Student: What is the target, and where does the nanobody sit?

Tutor: SarZ is a bacterial helix-turn-helix transcriptional regulator, and the site is a mostly helical surface. Every structure and effect here is computed, and none is measured.

Student: The target sequence is: MGIELKLFISLNKTVNSFTKKTNKIVTQYDITYSQFAVLEVLYHKGALSLGEVKEKILSSSGTIAIIIKNLEKNDLIVKFQDNKDKRKYILKLTTKGMNLISEVFPKNEEMIINSMNVLNFAEQEYMLNCLKKITGYKR

The starting nanobody, numbered sequentially rather than by an antibody scheme, is: QVQLVESGGGLVQPRGSLRLSCAASGFILSRLRVSWYRQAPGKEREMVSTISRNSKKINYSDSVKGRFTISRDNAKNTVYLHMNSLKPEDTAVYYCNAVSLFWDPWGQGTQVTVSS

Folding the sequences together gives this model.
């Protein structure tokens, strides 16, 4: 087994480790990872259509409709029709949703930054460039 | 609607100064970590400086440390890069970037040229 497979296994372990840490944070606020992703996108980009949210979070594991329904049930978002296209729904954070994500996002960001601190700045830059080469992501 | 726009680039003499601006429209920049990158002809894009959301964590690459200062003005929804003691090797296109977990917007860049 070559280093390529060891790298692949290590990447998966790293992703799983971060996901586990994020889940530890978000479950303290009674939300799922998928719900956190929706709230985070709306927090940073503002109100978005349902299609835009689905595209941004890149979730293919479940229906976005179930995630949105549960967020509405807990009064974290509202859904309303677009004034110009009545078939299009717009999602927006409620005050409760805004207050929740404004606490959760910084905690998760700080966790990520602290977890990365085992690498110095040069190591982080080198690793980022290597990962971009692997994915073909040019930015 | 949603964009980052860099400005303030230009031609400057060695040991000169410039202030670059990165202005956000359509979103709140103070909620995001912001970085300046640069890319010289024939070279890979490299990070220059980063500033955290609350401005309490700031990093500089070794090549600019002590000469460049990153800052933010939340009232103007803008991040600045104050560049002093400029050298010919600082010649590059400078880009700003804001990062969240699912969104990674970039500006189109501003050219900085330091004459020899």
């Amino acid at each position: 087994m070559g280093i390529e497979l060891k790298l692949f296994i290590s990447l998966n372990k790293t992703v799983n480790s971060f996901t586990k840490k994020t889940n530890k944070i978000v479950t303290q606020y009674d939300i799922t990872y998928s719900q956190f992703a929706v709230l985070e996108v709306l927090y940073h980009k503002g109100a978005l259509s349902l299609g835009e949210v689905k595209e941004k979070i890149l979730s293919s594991s479940g229906t976005i409709a179930i995630i949105i329904k549960n967020l509405e049930k807990n009064d974290l978002i509202v859904k309303f029709q677009d004034n110009k296209d009545k078939r299009k729904y717009i999602l927006k954070l409620t005050t409760k949703g805004m207050n929740l994500i404004s606490e959760v996002f910084p905690k998760n960001e700080e966790m990520i930054i602290n977890s990365m601190n085992v690498l110095n700045f040069a190591e982080q830059e080198y690793m980022l460039n290597c990962l971009k080469k692997i994915t073909g992501y040019k930015r | 609607q949603v964009q980052l726009v860099e400005s303030g680039g230009g031609l400057v003499q060695p040991r000169g100064s410039l202030r670059l601006s990165c202005a956000a429209s359509g979103f709140i920049l103070s909620r995001l970590r912001v970085s300046w990158y640069r890319q010289a002809p024939g070279k890979e894009r490299e990070m220059v400086s980063t500033i955290s959301r609350n401005s309490k964590k700031i990093n500089y690459s070794d090549s600019v440390k002590g000469r460049f200062t990153i800052s933010r003005d939340n009232a103007k929804n803008t991040v600045y890069l104050h560049m002093n003691s400029l050298k010919p090797e600082d010649t590059a296109v400078y880009y700003c970037n804001a990062v969240s977990l699912f969104w990674d917007p970039w500006g189109q860049g501003t050219q900085v040229t330091v004459s020899s």

The first design changes binder arginine 33 to leucine, arginine 53 to serine and serine 100 to alanine. What happens?

Tutor: In CDR1, Arg33 grazes target Glu109 and Ile113. In CDR2, Arg53 lies against target Phe105 and Pro106 and forms a salt bridge with Glu109. In CDR3, Ser100 meets target His44. The modelled interaction gets much stronger, making this the current lead. Ser53 hydrogen-bonds to Glu109 through both backbone and side chain, while Leu33 and Ala100 keep the old contacts. Binder Met47 gains a backbone hydrogen bond to target Glu125, and binder Lys57 joins the interface. No single change can take the credit.

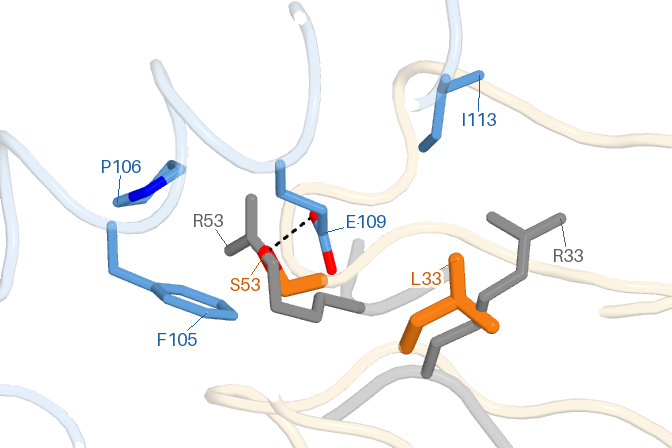
Arginine 53 to serine and arginine 33 to leucine, old side chains gray and new orange, with target Phe105, Pro106, Glu109 and Ile113 in blue. Only one of the repeated predictions is pictured each time, with dashes for its possible hydrogen bonds; the text goes by what most predictions agree on, which may be fewer bonds.

Student: What about lysine 57 to asparagine, in CDR2?

Tutor: Lys57 rests on target Ile113 and hydrogen-bonds to Asn114. The change is predicted to be beneficial and is carried forward. Asn57 keeps only the Ile113 contact, so contacts alone don't explain the gain.

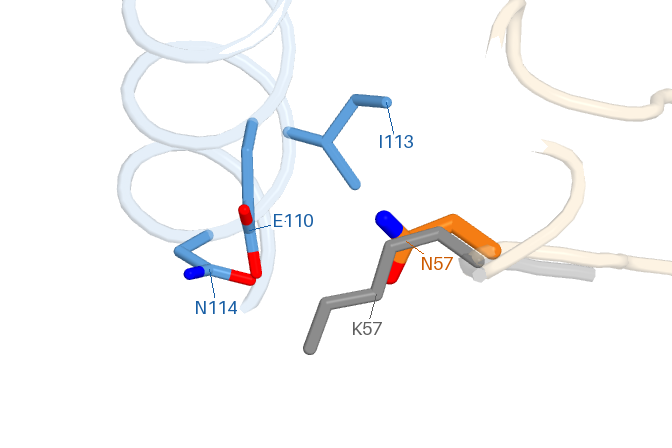
Lysine 57 to asparagine, with target Glu110, Ile113 and Asn114.

Student: And serine 52 to tyrosine, in the same loop?

Tutor: Ser52 just brushes target Glu109 and Ile113. The modelled interaction becomes far weaker than the current lead's. Tyr52 presses against both, and binder Phe27 and Ile28 gain contacts, but Met47, Asn57 and Ser61 lose theirs with target Glu125, Ile113 and Phe121. The bulky ring may tilt the nanobody.

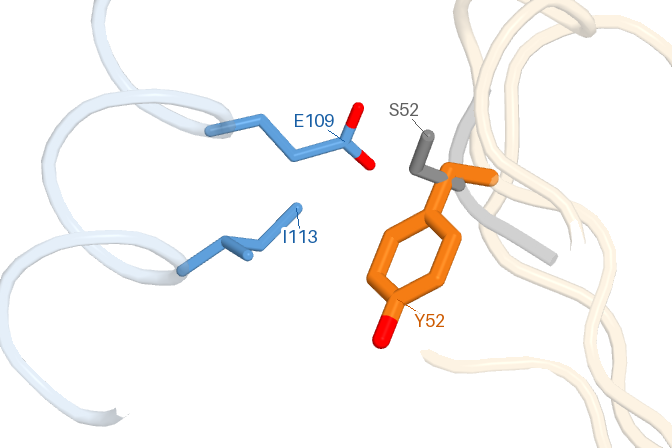
Serine 52 to tyrosine, beside target Glu109 and Ile113.

Student: How does binder asparagine 57 to alanine fare?

Tutor: Asn57 leans on target Ile113. The change is predicted to be neutral, so asparagine stays. Alanine reaches Ile113 too, suggesting that the amide contributes little.

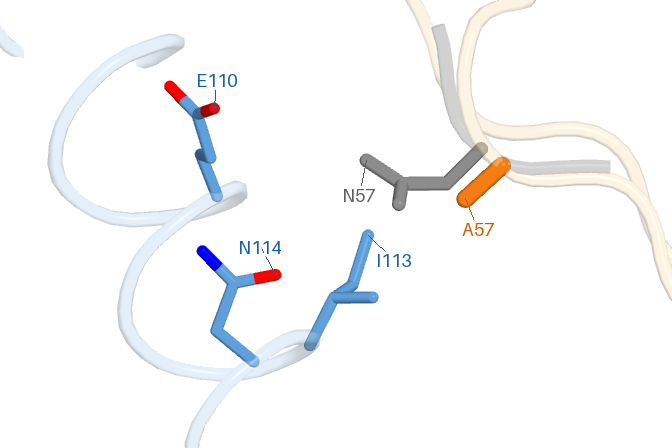
Asparagine 57 to alanine, with target Glu110, Ile113 and Asn114.

Student: What does binder serine 52 to glycine do?

Tutor: It removes a side chain that skims target Glu109 and Ile113, and is predicted to be strongly deleterious. Gly52 retains only a faint touch on Glu109. So small a contact loss hardly explains this; perhaps glycine loosens CDR2.

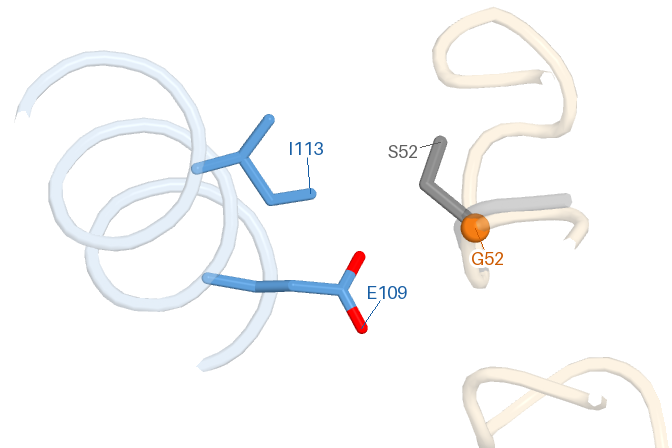
Serine 52 to glycine, near target Glu109 and Ile113.

Student: And phenylalanine 102 to leucine, in CDR3?

Tutor: In the current lead, Phe102 nestles against target Ala37 and Ile57. The modelled interaction weakens sharply. Leu102 merely grazes target Lys56, and the framework loses contacts with target Glu125 and Phe121. Leucine is also hydrophobic, but probably lacks the reach to cover this patch.

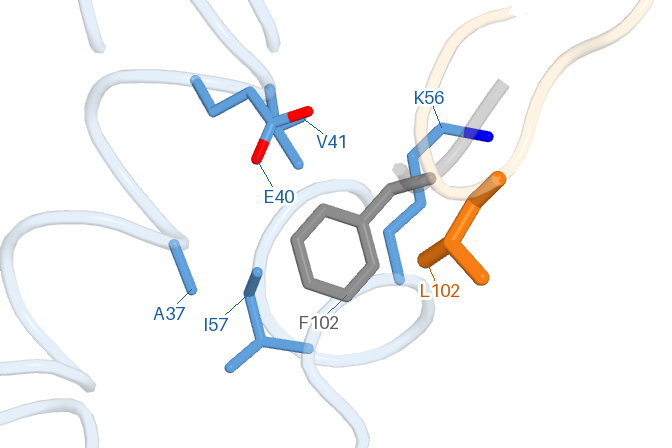
Phenylalanine 102 to leucine, among target Ala37, Glu40, Val41, Lys56 and Ile57.

Student: What follows from binder asparagine 57 to glutamate?

Tutor: Asn57 offers target Ile113 an uncharged neighbour. The change is predicted to be deleterious. Glu57 keeps that contact but sits near target Glu110, so the two negative charges probably repel.

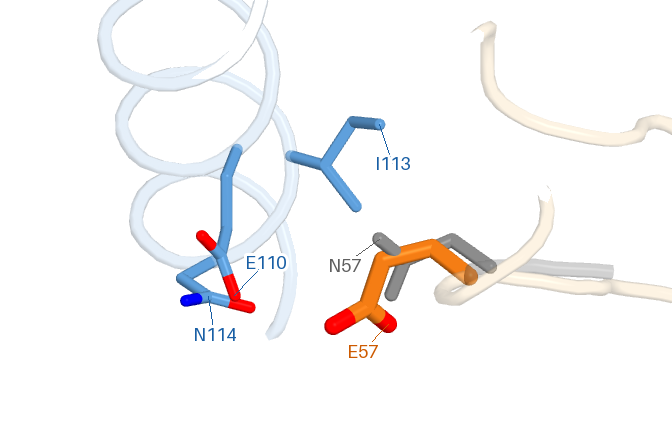
Asparagine 57 to glutamate, with target Glu110, Ile113 and Asn114.

Student: And binder serine 52 to aspartate?

Tutor: Ser52 lies at the edge of target Glu109 and Ile113. The modelled interaction gets much weaker. Asp52 contacts Ile113 but brings negative charge close to Glu109, and a new salt bridge from binder Lys56 to target Glu110 doesn't compensate. Repulsion may contribute, though the tyrosine and glycine results suggest a broader need for serine's size and character.

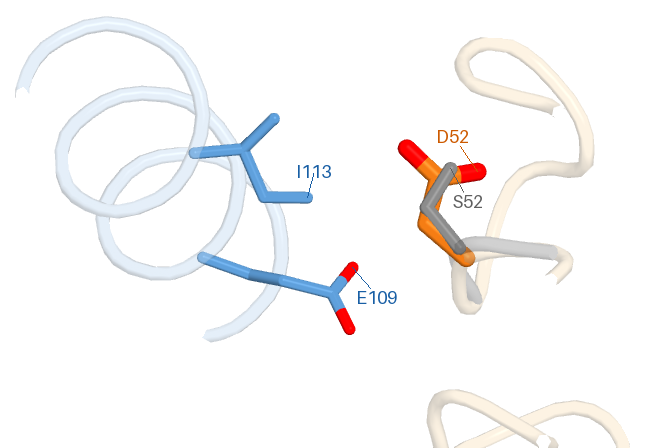
Serine 52 to aspartate, beside target Glu109 and Ile113.

Student: What about asparagine 54 to serine, also in CDR2?

Tutor: Asn54 lightly touches target Glu109 and Glu110. The modelled interaction is essentially unchanged, and the current lead stands. Ser54 brushes only Glu109, which suggests a peripheral position.

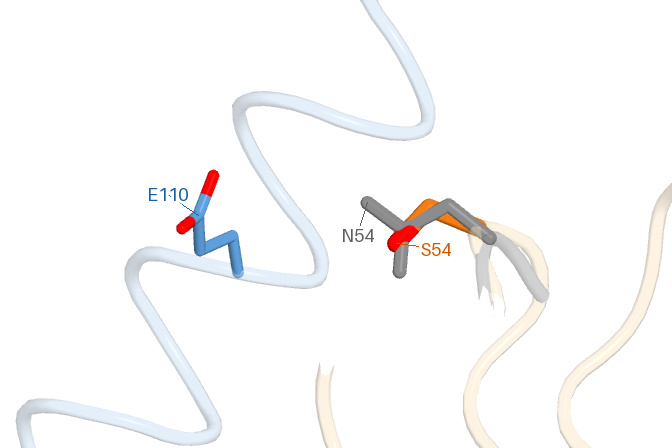
Asparagine 54 to serine, near target Glu110.

Student: How about leucine 32 to phenylalanine, in CDR1?

Tutor: Leu32 sits against target His44. The modelled interaction gets stronger, and this design becomes the current lead. Phe32 has the same partner, but its flat aromatic ring may fit the histidine ring better than a branched chain does.

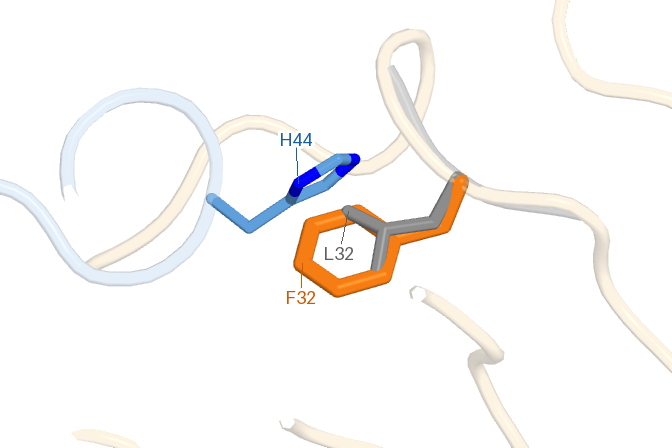
Leucine 32 to phenylalanine, beside target His44.

Student: And tryptophan 103 to glutamine, in CDR3?

Tutor: Trp103 lies across target His44 and Lys45. This is predicted to be highly deleterious. Gln103 touches both and even hydrogen-bonds to Lys45, but binder Leu101 loses its contact with target Phe36 and its backbone hydrogen bond to Glu40. The broad indole may hold CDR3 in position.

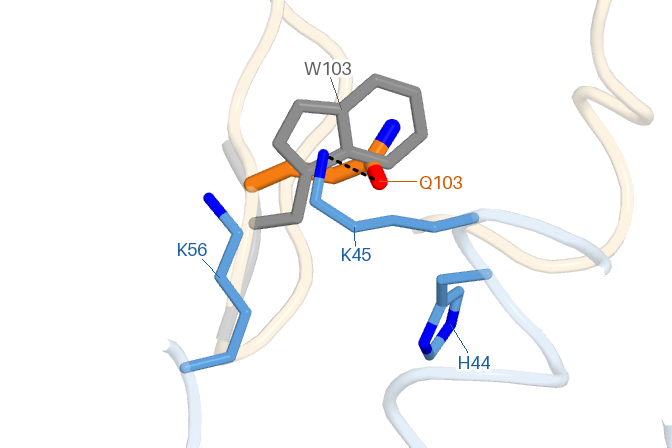
Tryptophan 103 to glutamine, with target His44, Lys45 and Lys56.

Student: What happens with binder asparagine 57 to serine?

Tutor: Asn57's partner is still target Ile113. The predicted effect is neutral, and the change isn't kept. Ser57 preserves the contact. Small uncharged residues seem interchangeable here, and preferable to lysine or glutamate.

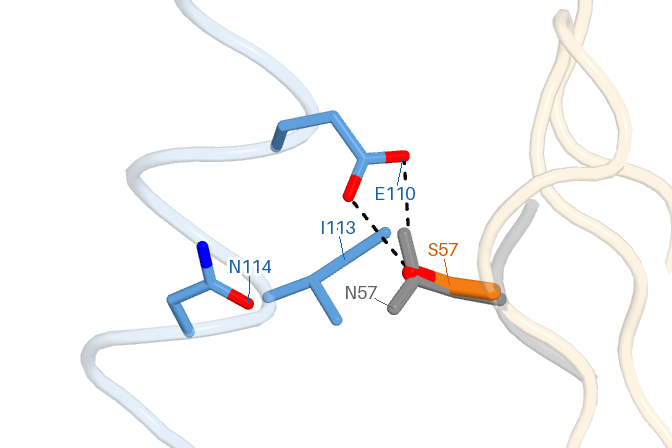
Asparagine 57 to serine, with target Glu110, Ile113 and Asn114.

Student: Suppose the binder combines arginine 31 to isoleucine, serine 52 to arginine and alanine 100 to tryptophan?

Tutor: Arg31, in CDR1, lies along target Tyr43 and Met98, hydrogen-bonds to Tyr43's backbone, and bonds to His44 through its own backbone. Ser52 skims target Glu109 and Ile113, and Ala100 meets His44. The combination is predicted to be severely deleterious. The nanobody can't be placed reliably, so its new contacts are unknown. Crowding from two enlarged side chains is plausible, but no one change can be blamed.

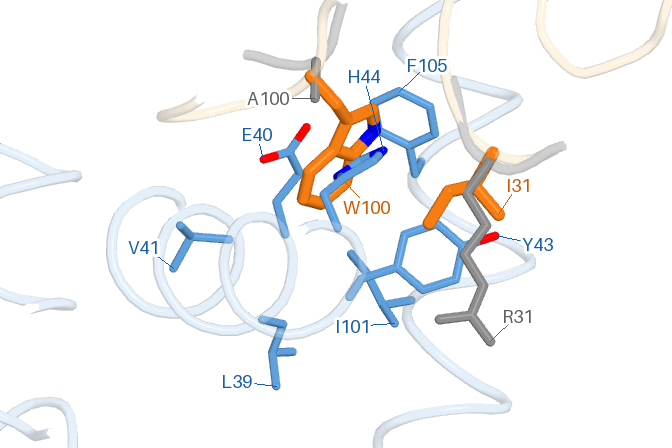
Arginine 31 to isoleucine and alanine 100 to tryptophan, overlaid on the current lead's pose, with target Leu39, Glu40, Val41, Tyr43, His44, Ile101 and Phe105.

Student: What about binder arginine 31 to lysine, threonine 50 to glycine and serine 53 to glycine?

Tutor: Arg31 engages target Tyr43, His44 and Met98. In CDR2, Thr50 has no lasting partner, and Ser53 hydrogen-bonds to target Glu109. The modelled interaction gets weaker. Lys31 keeps the hydrogen bonds but loses Met98, Gly50 stays out of steady contact, and Gly53 only grazes Glu109. Either loss could matter, as could a more flexible loop.

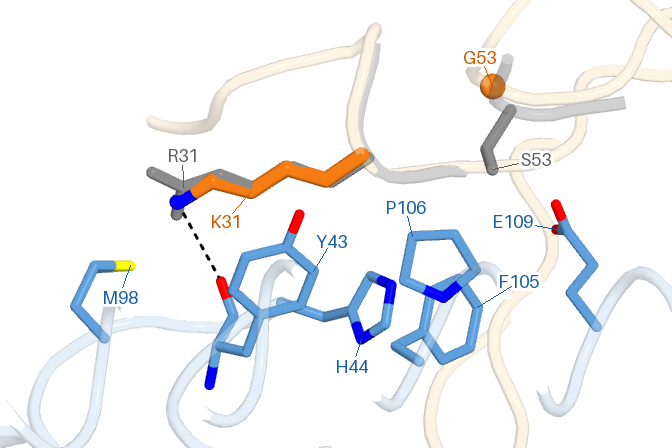
Arginine 31 to lysine and serine 53 to glycine, with target Tyr43, His44, Met98, Phe105, Pro106 and Glu109.

Student: And binder alanine 100 to histidine?

Tutor: Ala100 tucks against target His44. The modelled interaction is much weaker. His100 touches target Glu40 and hydrogen-bonds to His44, yet binder Leu101 loses its Phe36 contact and its backbone bond to Glu40, and binder Asn59 leaves target Phe121. The larger side chain probably displaces its CDR3 neighbour.

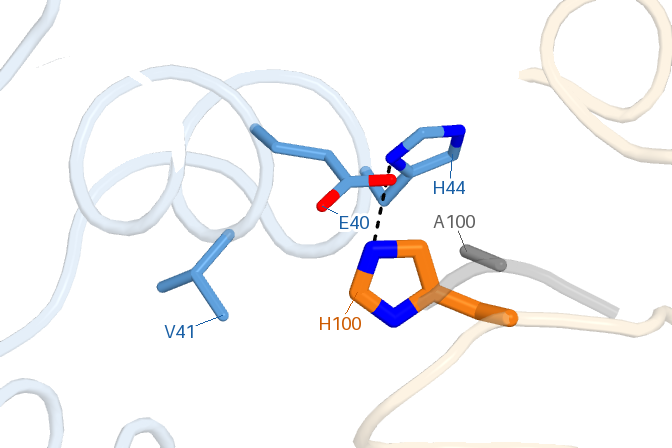
Alanine 100 to histidine, among target Glu40, Val41 and His44.

Student: How do binder arginine 31 to histidine, leucine 33 to valine and asparagine 57 to leucine fare together?

Tutor: Arg31 contacts target Tyr43, His44 and Met98, Leu33 brushes target Glu109 and Ile113, and Asn57 rests on Ile113. The set is predicted to be strongly deleterious. His31 keeps arginine's contacts, Val33 settles against Glu109, and Leu57 adds target Glu110, while binder Asn59 loses target Phe121. These contacts neither explain so large a drop nor single out one change.

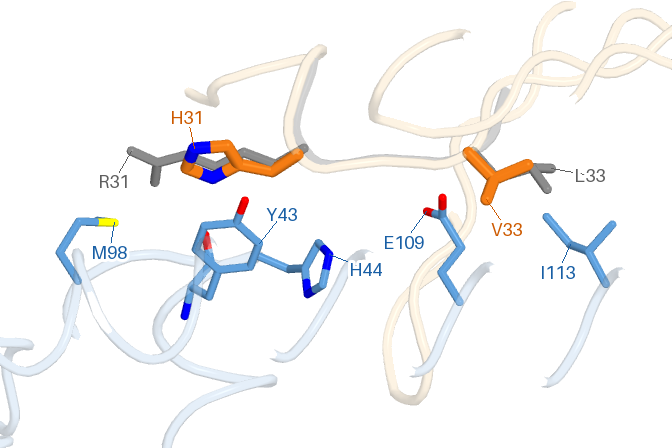
Arginine 31 to histidine and leucine 33 to valine, with target Tyr43, His44, Met98, Glu109 and Ile113.

Student: What does binder leucine 33 to tryptophan do?

Tutor: Leu33 only just reaches target Glu109 and Ile113. The modelled interaction weakens. Trp33 presses on both and hydrogen-bonds to Glu109, but framework Met47 loses its bond to target Glu125, and Ser61 its contact with target Phe121. Extra bulk may lever the framework away.

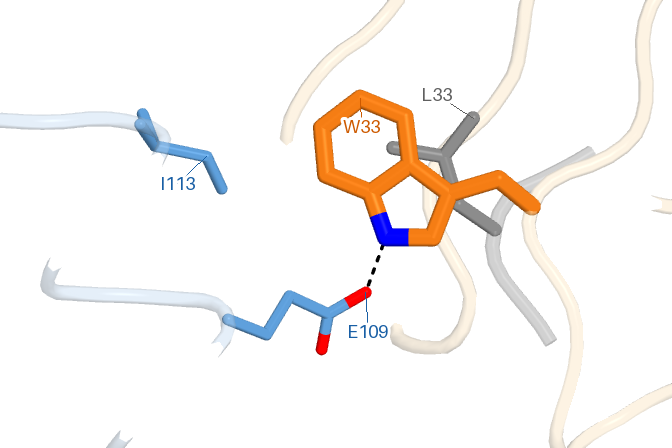
Leucine 33 to tryptophan, beside target Glu109 and Ile113.

Student: Which design comes out best overall?

Tutor: The one carrying leucine 32 to phenylalanine, arginine 33 to leucine, arginine 53 to serine, lysine 57 to asparagine and serine 100 to alanine. Its modelled interaction is much stronger than the starting design's, and its interface is confidently predicted.

Its sequence is: QVQLVESGGGLVQPRGSLRLSCAASGFILSRFLVSWYRQAPGKEREMVSTISSNSKNINYSDSVKGRFTISRDNAKNTVYLHMNSLKPEDTAVYYCNAVALFWDPWGQGTQVTVSS

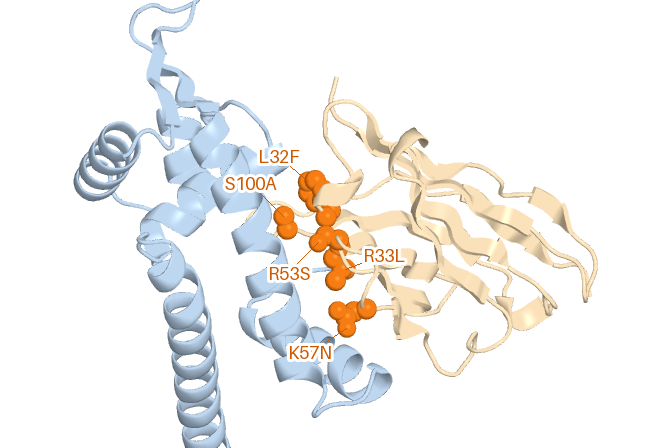
The whole final complex, target pale blue and binder pale orange, with side chains that differ from the start as orange spheres.

Student: So what does this target want from a binder?

Tutor: Around target His44, the predictions favor aromatic rings at binder positions 32 and 103 and a small residue at 100, with Arg31 reaching target Tyr43 and Met98. Binder Leu101 should stay seated on target Phe36 and Glu40, and the ring of Phe102 on target Ala37, Val41 and Ile57.

Along target Glu109, Glu110 and Ile113, they favor serine at binder position 52 and a small uncharged residue at 57. Leu33 and the hydrogen-bonding Ser53 fit too, though they arrive as part of a group.

They disfavor acidic side chains facing those glutamates, glycine at 52, and large rings at 33, 52 or 100. Those rings gain local contacts, but the binder loses others, notably with target Phe121.